Scientist: What is the target?

Colleague: A LexA family protein, possibly just one domain. The site spans a helical patch and a neighbouring strand and loop.

Scientist: The target sequence is: MGHHKVDYLTDIQERVLACIREHIAEDGEAPTVAEISVGVGRSVGAVHYQLRELEAKHAIALEPRRARGIRLT

The starting nanobody, numbered sequentially along its chain, is: QVQLVESGGGLVQAGGSLRLSCAASGRTFSINAMGWFRQAPGKERDIVAAILFSNDYIYYADSVKGRFTISRDNAKNTVYLQMNSLKPEDTAVYYCNAMTSTGDPFDYYESWGQGTQVTVSS

How do they meet?

Colleague: All structures and effects here are computed, with the predicted interface as the basis for judging each mutant. The binder's CDR2 covers target Val38, its framework meets target Gly41 to Ser43, and CDR3 reaches from target Val44 and His48 to the loop around Pro64.

Scientist: What does D104N do to the binder?

Colleague: Predicted binding is about unchanged, so we keep the starting design. Asp104 in CDR3 hydrogen-bonds to the backbone of target Arg65, while Asn bonds to that of Pro64. The charge seems dispensable here.

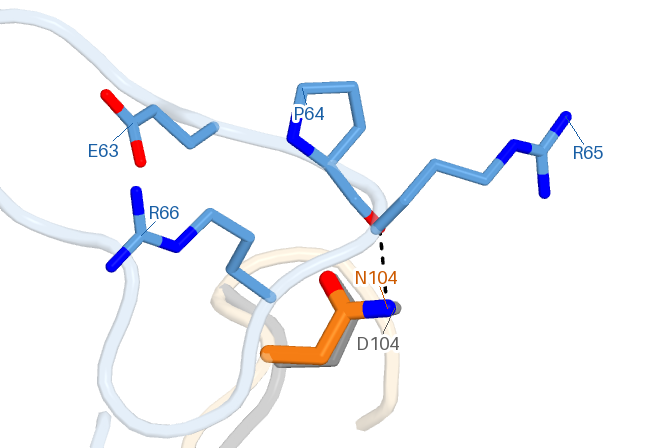
D104N beside target Pro64 and Arg65, with the old side chain gray, the new one orange and target residues blue. In every panel, a dashed line is a polar contact in that particular model; the text counts only contacts that most of the models share.

Scientist: What about Y59H, S101L, F106Y and Y108F together?

Colleague: This mutant is predicted to impair binding. Tyr106 adds hydrogen bonds to the target, including one to Glu55, but Phe108 loses the bond to target His48 and His59 leaves target Val40. Position 101 stays peripheral. The losses may outweigh the gains.

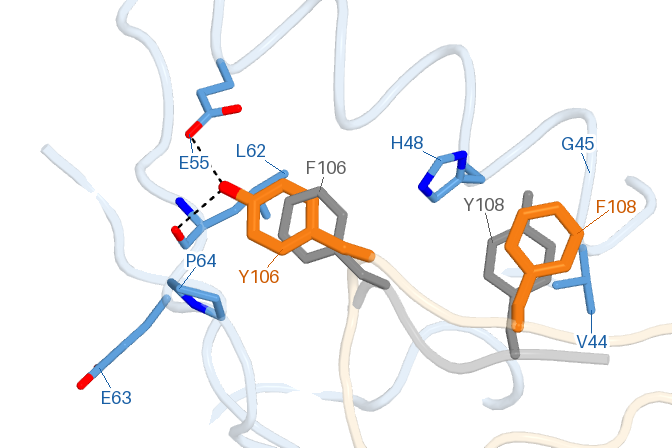
F106Y and Y108F with target His48, Glu55 and Leu62.

Scientist: And N32E, Y59F and P105A?

Colleague: They are predicted to improve binding, making this the best design so far. Glu32 in CDR1 gains a hydrogen bond to target Thr32, while Phe59 still covers target Val38. Unlike proline, Ala105 has a backbone NH, which may explain its new backbone bond with target Arg66. No edit can take sole credit.

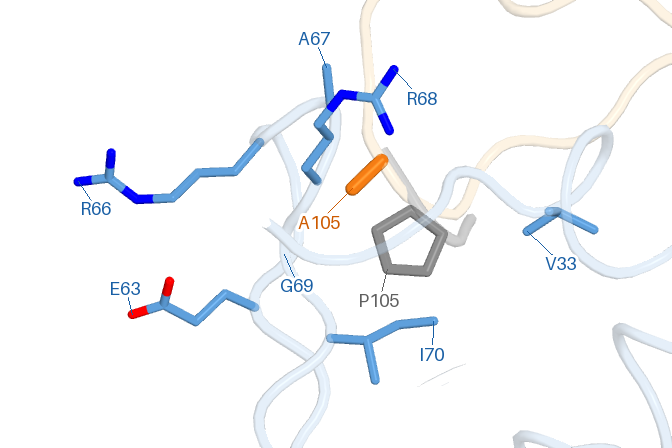
P105A near target Arg66 and Gly69.

Scientist: Building on that, E110D?

Colleague: It is predicted to improve binding and is carried forward. Glu110 in CDR3 only rests against target Val44. Asp also meets target Ser43 and hydrogen-bonds to the backbone of Val44 and Gly45. The shorter side chain probably positions its carboxylate to cap the start of that helix. The gain comes even though binder Glu32 and Ala105 lose their recent bonds.

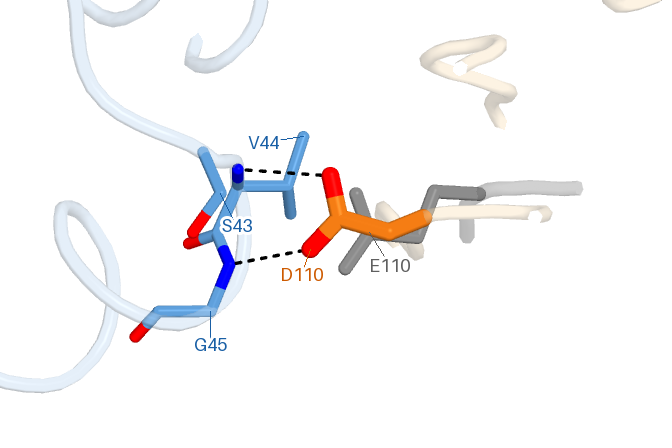
E110D with target Ser43, Val44 and Gly45.

Scientist: How about F29S, D56G, F59Y and F106L?

Colleague: The set is predicted to improve binding, and all of it enters the best design so far. Positions 29 and 56 make no lasting target contact, and the restored Tyr59 touches what Phe did. Leu106 keeps hydrophobic contact with target Leu62, Pro64 and Ile70, trading a backbone bond to His48 for ones with Pro64 and Arg66. Binder Asp107 now meets target His48. A better seated CDR3 is plausible, though no edit is isolated.

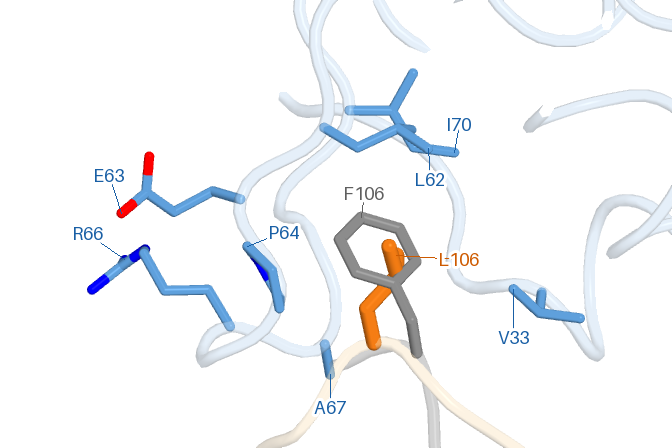
F106L among target Leu62, Pro64, Arg66 and Ile70.

Scientist: What happens with Y59G?

Colleague: That is predicted to impair binding. The CDR2 tyrosine lies across target Val38, Val40 and Gly41, whereas glycine only grazes Val38. With no side chain, it presumably leaves that surface uncovered.

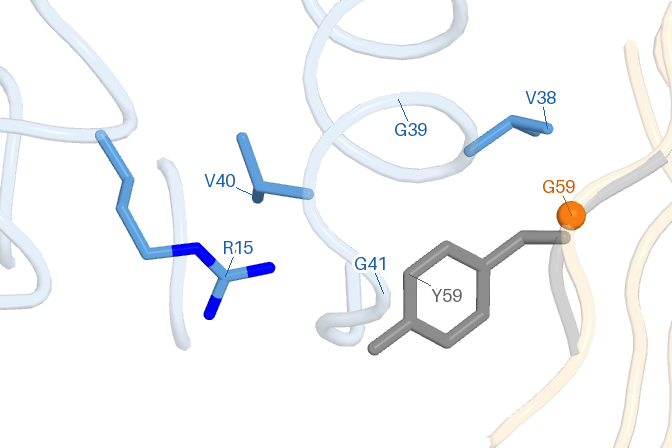
Y59G opposite target Val38, Val40 and Gly41.

Scientist: And E32W, L52H and L106V?

Colleague: Together they are predicted to impair binding severely. Trp32 hardly reaches the target, and the more polar His52 in CDR2 loses leucine's contact with target Val38. The shorter Val106 shifts from target Leu62, Pro64 and Ile70 toward Arg65 to Ala67, losing its backbone bonds. Weakening both hydrophobic patches could explain the drop.

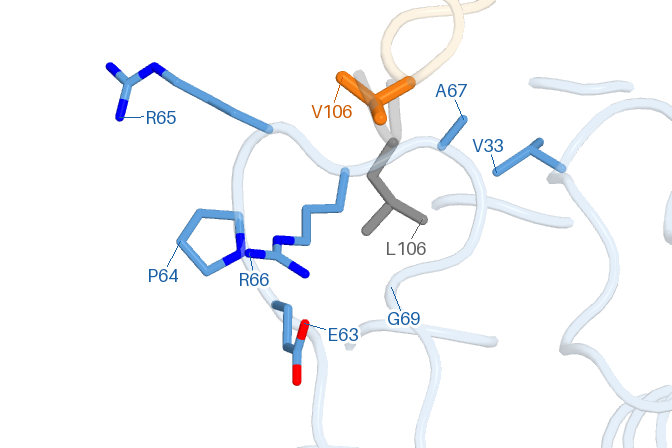
L106V by the target loop from Pro64 to Ala67.

Scientist: Suppose we take E32L, L52F, D107T and D110P.

Colleague: The mutant is predicted to impair binding greatly, and its placement is too uncertain to read new contacts. Proline cannot reproduce Asp110's side-chain hydrogen bonds, and Phe52 may crowd target Val38, but both explanations are conjecture.

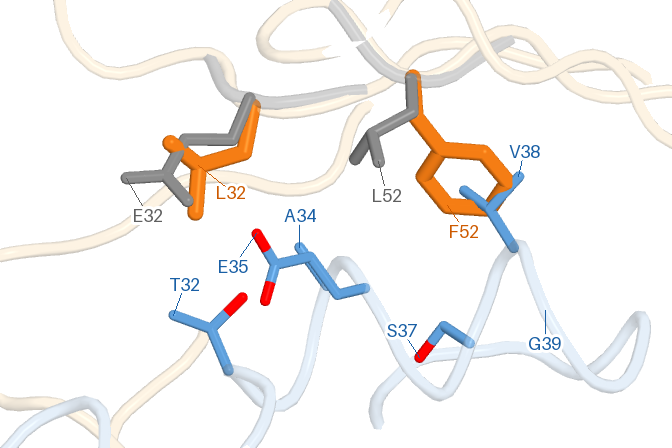
L52F and E32L laid onto the earlier design's pose, near target Thr32, Glu35 and Val38.

Scientist: What does Y59Q do?

Colleague: It leaves predicted binding much the same, so Tyr59 stays. Glutamine gives up target Val40 and Gly41 but still touches Val38, and it hydrogen-bonds to the backbone of Val38 and Gly39. Polar bonds can apparently compensate for the ring.

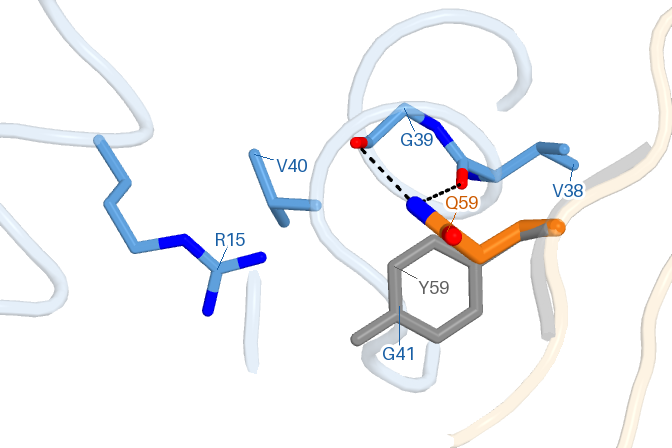
Y59Q with target Val38 and Gly39.

Scientist: And E32F, L52V, A105Y and D110H?

Colleague: They are predicted to impair binding sharply. No reliable arrangement emerges, so contacts cannot tell us why. The edits remove Asp110's carboxylate, shorten the side chain facing target Val38 and put a large ring beside the target's loop.

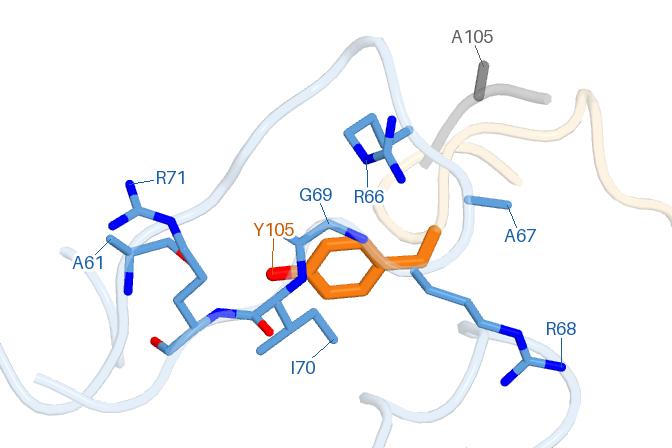
A105Y laid onto the earlier design's pose, near target Arg66, Ala67 and Gly69.

Scientist: How do L52F, D104F, Y108R and D110N fare?

Colleague: This combination is predicted to impair binding heavily, again without a trustworthy model of the complex. In the best design so far, Tyr108 spreads over target Thr32, Val33, Ala34 and Val44, a largely nonpolar surface that may suit arginine poorly. Phe104 also lacks Asp's polar group. The cause remains unresolved.

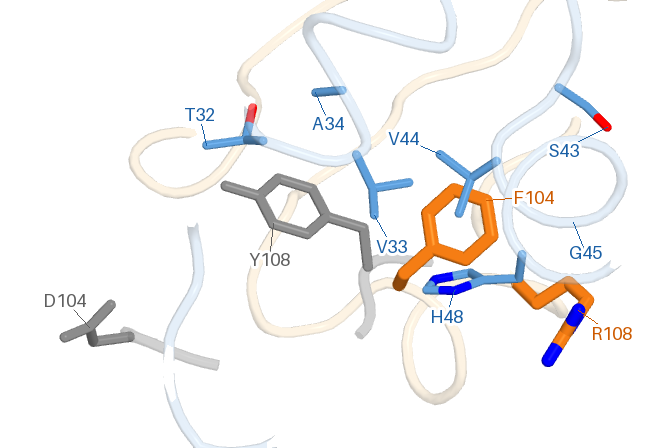
Y108R and D104F laid onto the earlier design's pose, with target Val33, Val44 and His48.

Scientist: What about I51L, L52R, Y109A and D110S?

Colleague: The mutant is predicted to impair binding strongly. Arg52 keeps its target neighbours and adds a hydrogen bond to the Glu35 backbone, while positions 51 and 109 had little contact to lose. Ser110, however, loses the bonds to target Val44 and Gly45, a plausible contributor.

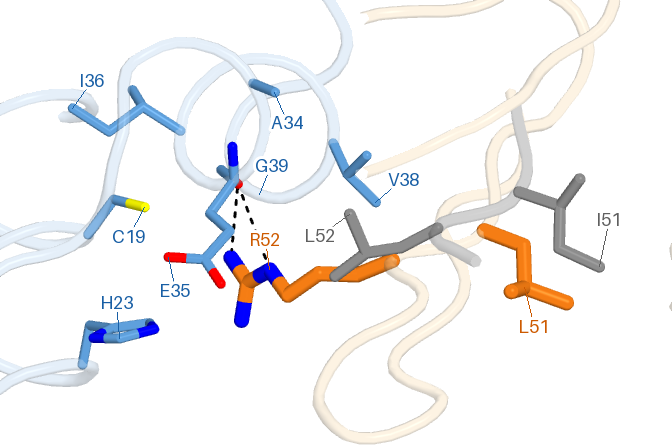
L52R and I51L near target Glu35 and Val38.

Scientist: And A33V alone?

Colleague: It is predicted to impair binding by a wide margin. Binder Ala33 in CDR1 just brushes target Val38, whereas valine presses against both Ala34 and Val38. Binder Ala50 and Met99 then lose Val38, and Met99 also loses Ala34. The branched side chain seems to act as a wedge, costing its neighbours more than it gains.

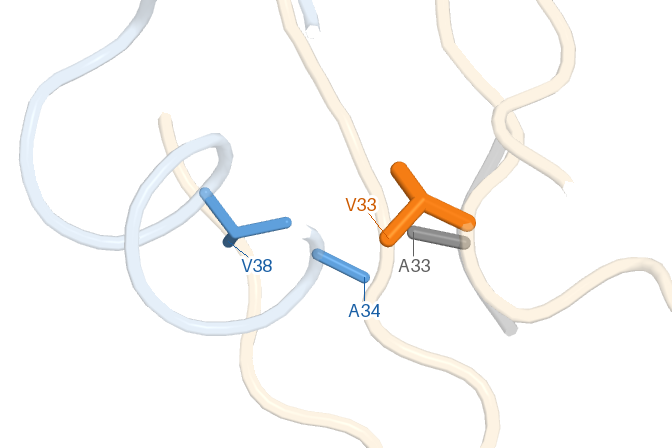
A33V facing target Ala34 and Val38.

Scientist: Next, A105S, L106I, D107G and D110L?

Colleague: These are predicted to impair binding substantially. Ser105 gains hydrogen bonds to the target's loop, and Ile106 reaches a broader surface, including target Val33 and Leu51. But Ile106 loses its backbone bonds, Gly107 leaves target His48, and Leu110 cannot cap the helix. Broader contact apparently fails to offset those losses.

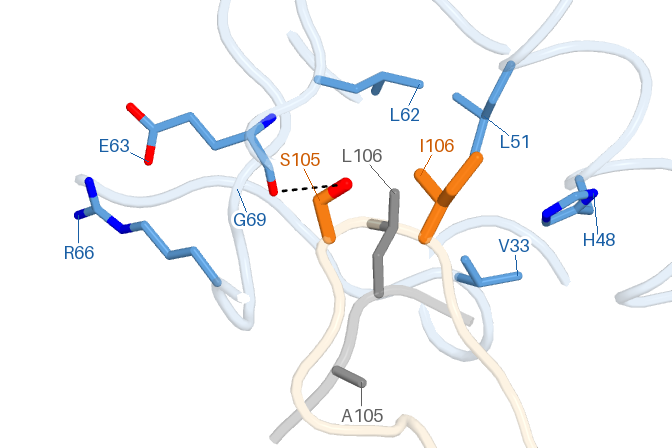
L106I and A105S among target Val33, Leu51, Leu62 and Arg66.

Scientist: What about L106S by itself?

Colleague: That edit is predicted to impair binding. Serine hydrogen-bonds to the backbone of target Arg65 but abandons Leu62, Pro64 and Ile70, along with the earlier backbone bonds. This suggests a small polar group cannot replace leucine's hydrophobic fit.

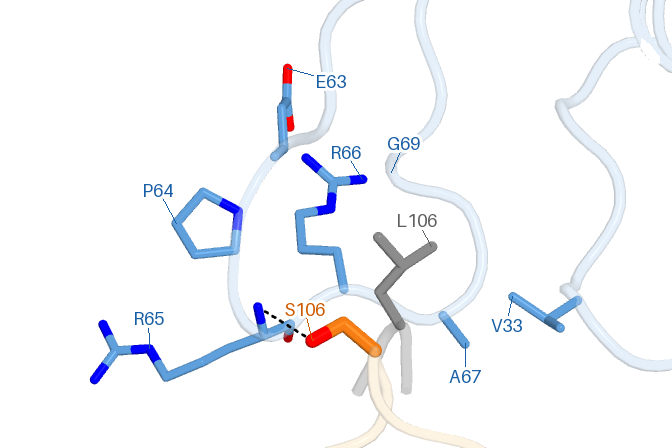
L106S near target Pro64, Arg65 and Arg66.

Scientist: And Y57W, Y59R, A105T and Y108F?

Colleague: As a group they are predicted to impair binding. Trp57 extends to target Gly39, but Arg59 brings positive charge near target Arg15, which may repel it. Thr105 gains bonds to the target's loop while binder Leu106 loses its own. Phe108 keeps the nonpolar contacts but loses the bond with target His48.

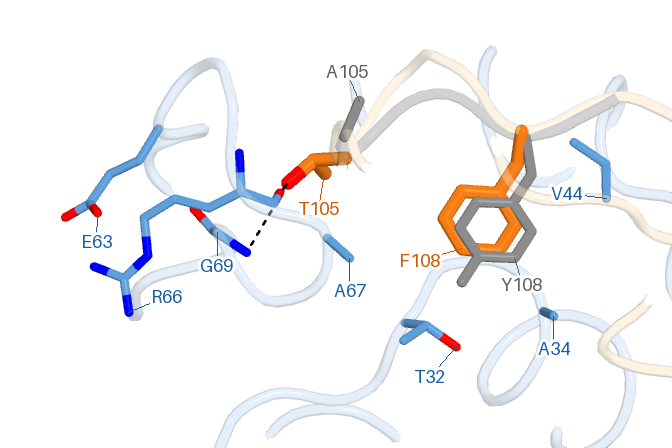
Y108F and A105T with target Ala34, Val44, Arg66 and Gly69.

Scientist: How about F53L, T102E, L106Y and Y109T?

Colleague: This mutant is predicted to impair binding as well. Positions 53 and 102 stay clear of the target, and 109 only skims it. Tyr106 touches target His48, Leu62 and Pro64 but loses Ile70 and the backbone bonds. The ring may fit less well than leucine, though indirect effects are possible.

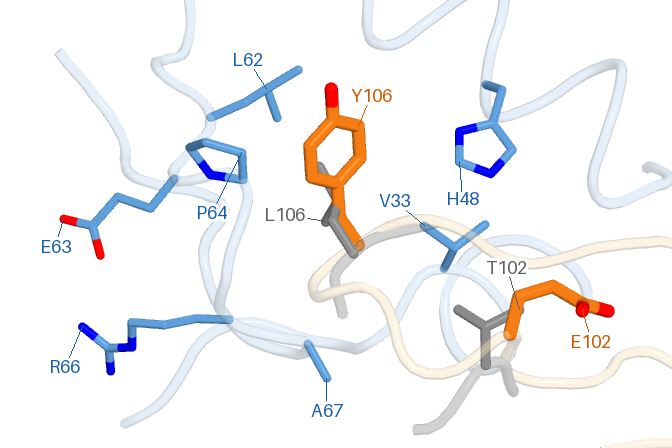
L106Y and T102E, with target His48, Leu62 and Pro64.

Scientist: And I51R, Y59R, A105M and D110N?

Colleague: They are predicted to impair binding markedly. Met105 takes over target Ile70 and the Pro64 backbone bond from binder Leu106. Arg51 has no lasting contact, and Arg59 again approaches target Arg15. Asn110, despite resembling Asp, loses the bonds to target Val44 and Gly45, hinting that the charge matters.

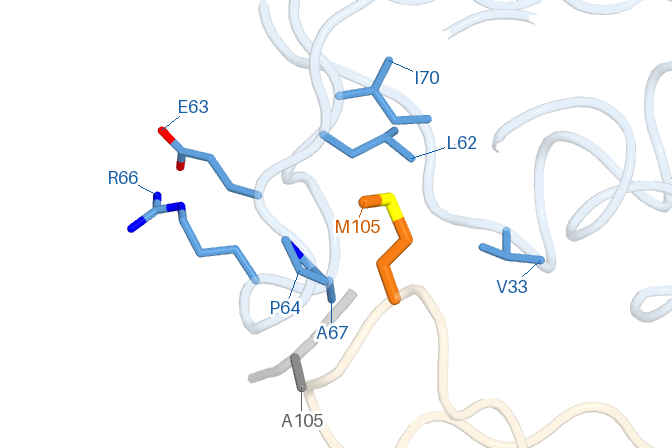
A105M with the old binder laid onto the new pose, among target Leu62, Pro64 and Ile70.

Scientist: Which design is best overall?

Colleague: The one carrying F29S, N32E, D56G, P105A, F106L and E110D, with position 59 back to tyrosine. It is predicted to improve binding greatly over the start, and its interface is modelled with confidence.

Its sequence is: QVQLVESGGGLVQAGGSLRLSCAASGRTSSIEAMGWFRQAPGKERDIVAAILFSNGYIYYADSVKGRFTISRDNAKNTVYLQMNSLKPEDTAVYYCNAMTSTGDALDYYDSWGQGTQVTVSS

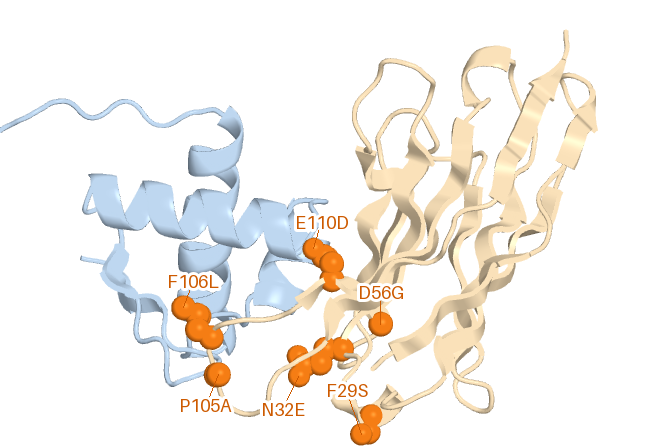
The final complex, with the target pale blue, the binder pale orange and side chains that differ from the start as orange spheres.

Scientist: So what does this target want from a binder?

Colleague: The predictions favor Asp110 at the helix start formed by target Val44 and Gly45, and Leu106 against target Leu62, Pro64 and Ile70. Around target Val38, they favor a small Ala33 that leaves room for binder Ala50 and Met99, and a side chain at 59 that either covers the surface, like Tyr, or bonds to its backbone, like Gln. Binder Leu52 and Tyr108 supply further nonpolar contact, while framework Phe37 and Ile47 meet target Gly41 to Ser43.

The clearest things to avoid are Val33, Gly59 and Ser106 in the binder. Positive charge near target Arg15, and replacing binder Leu52, Tyr108 or Asp110, also look unfavorable, though that evidence comes only from combined edits.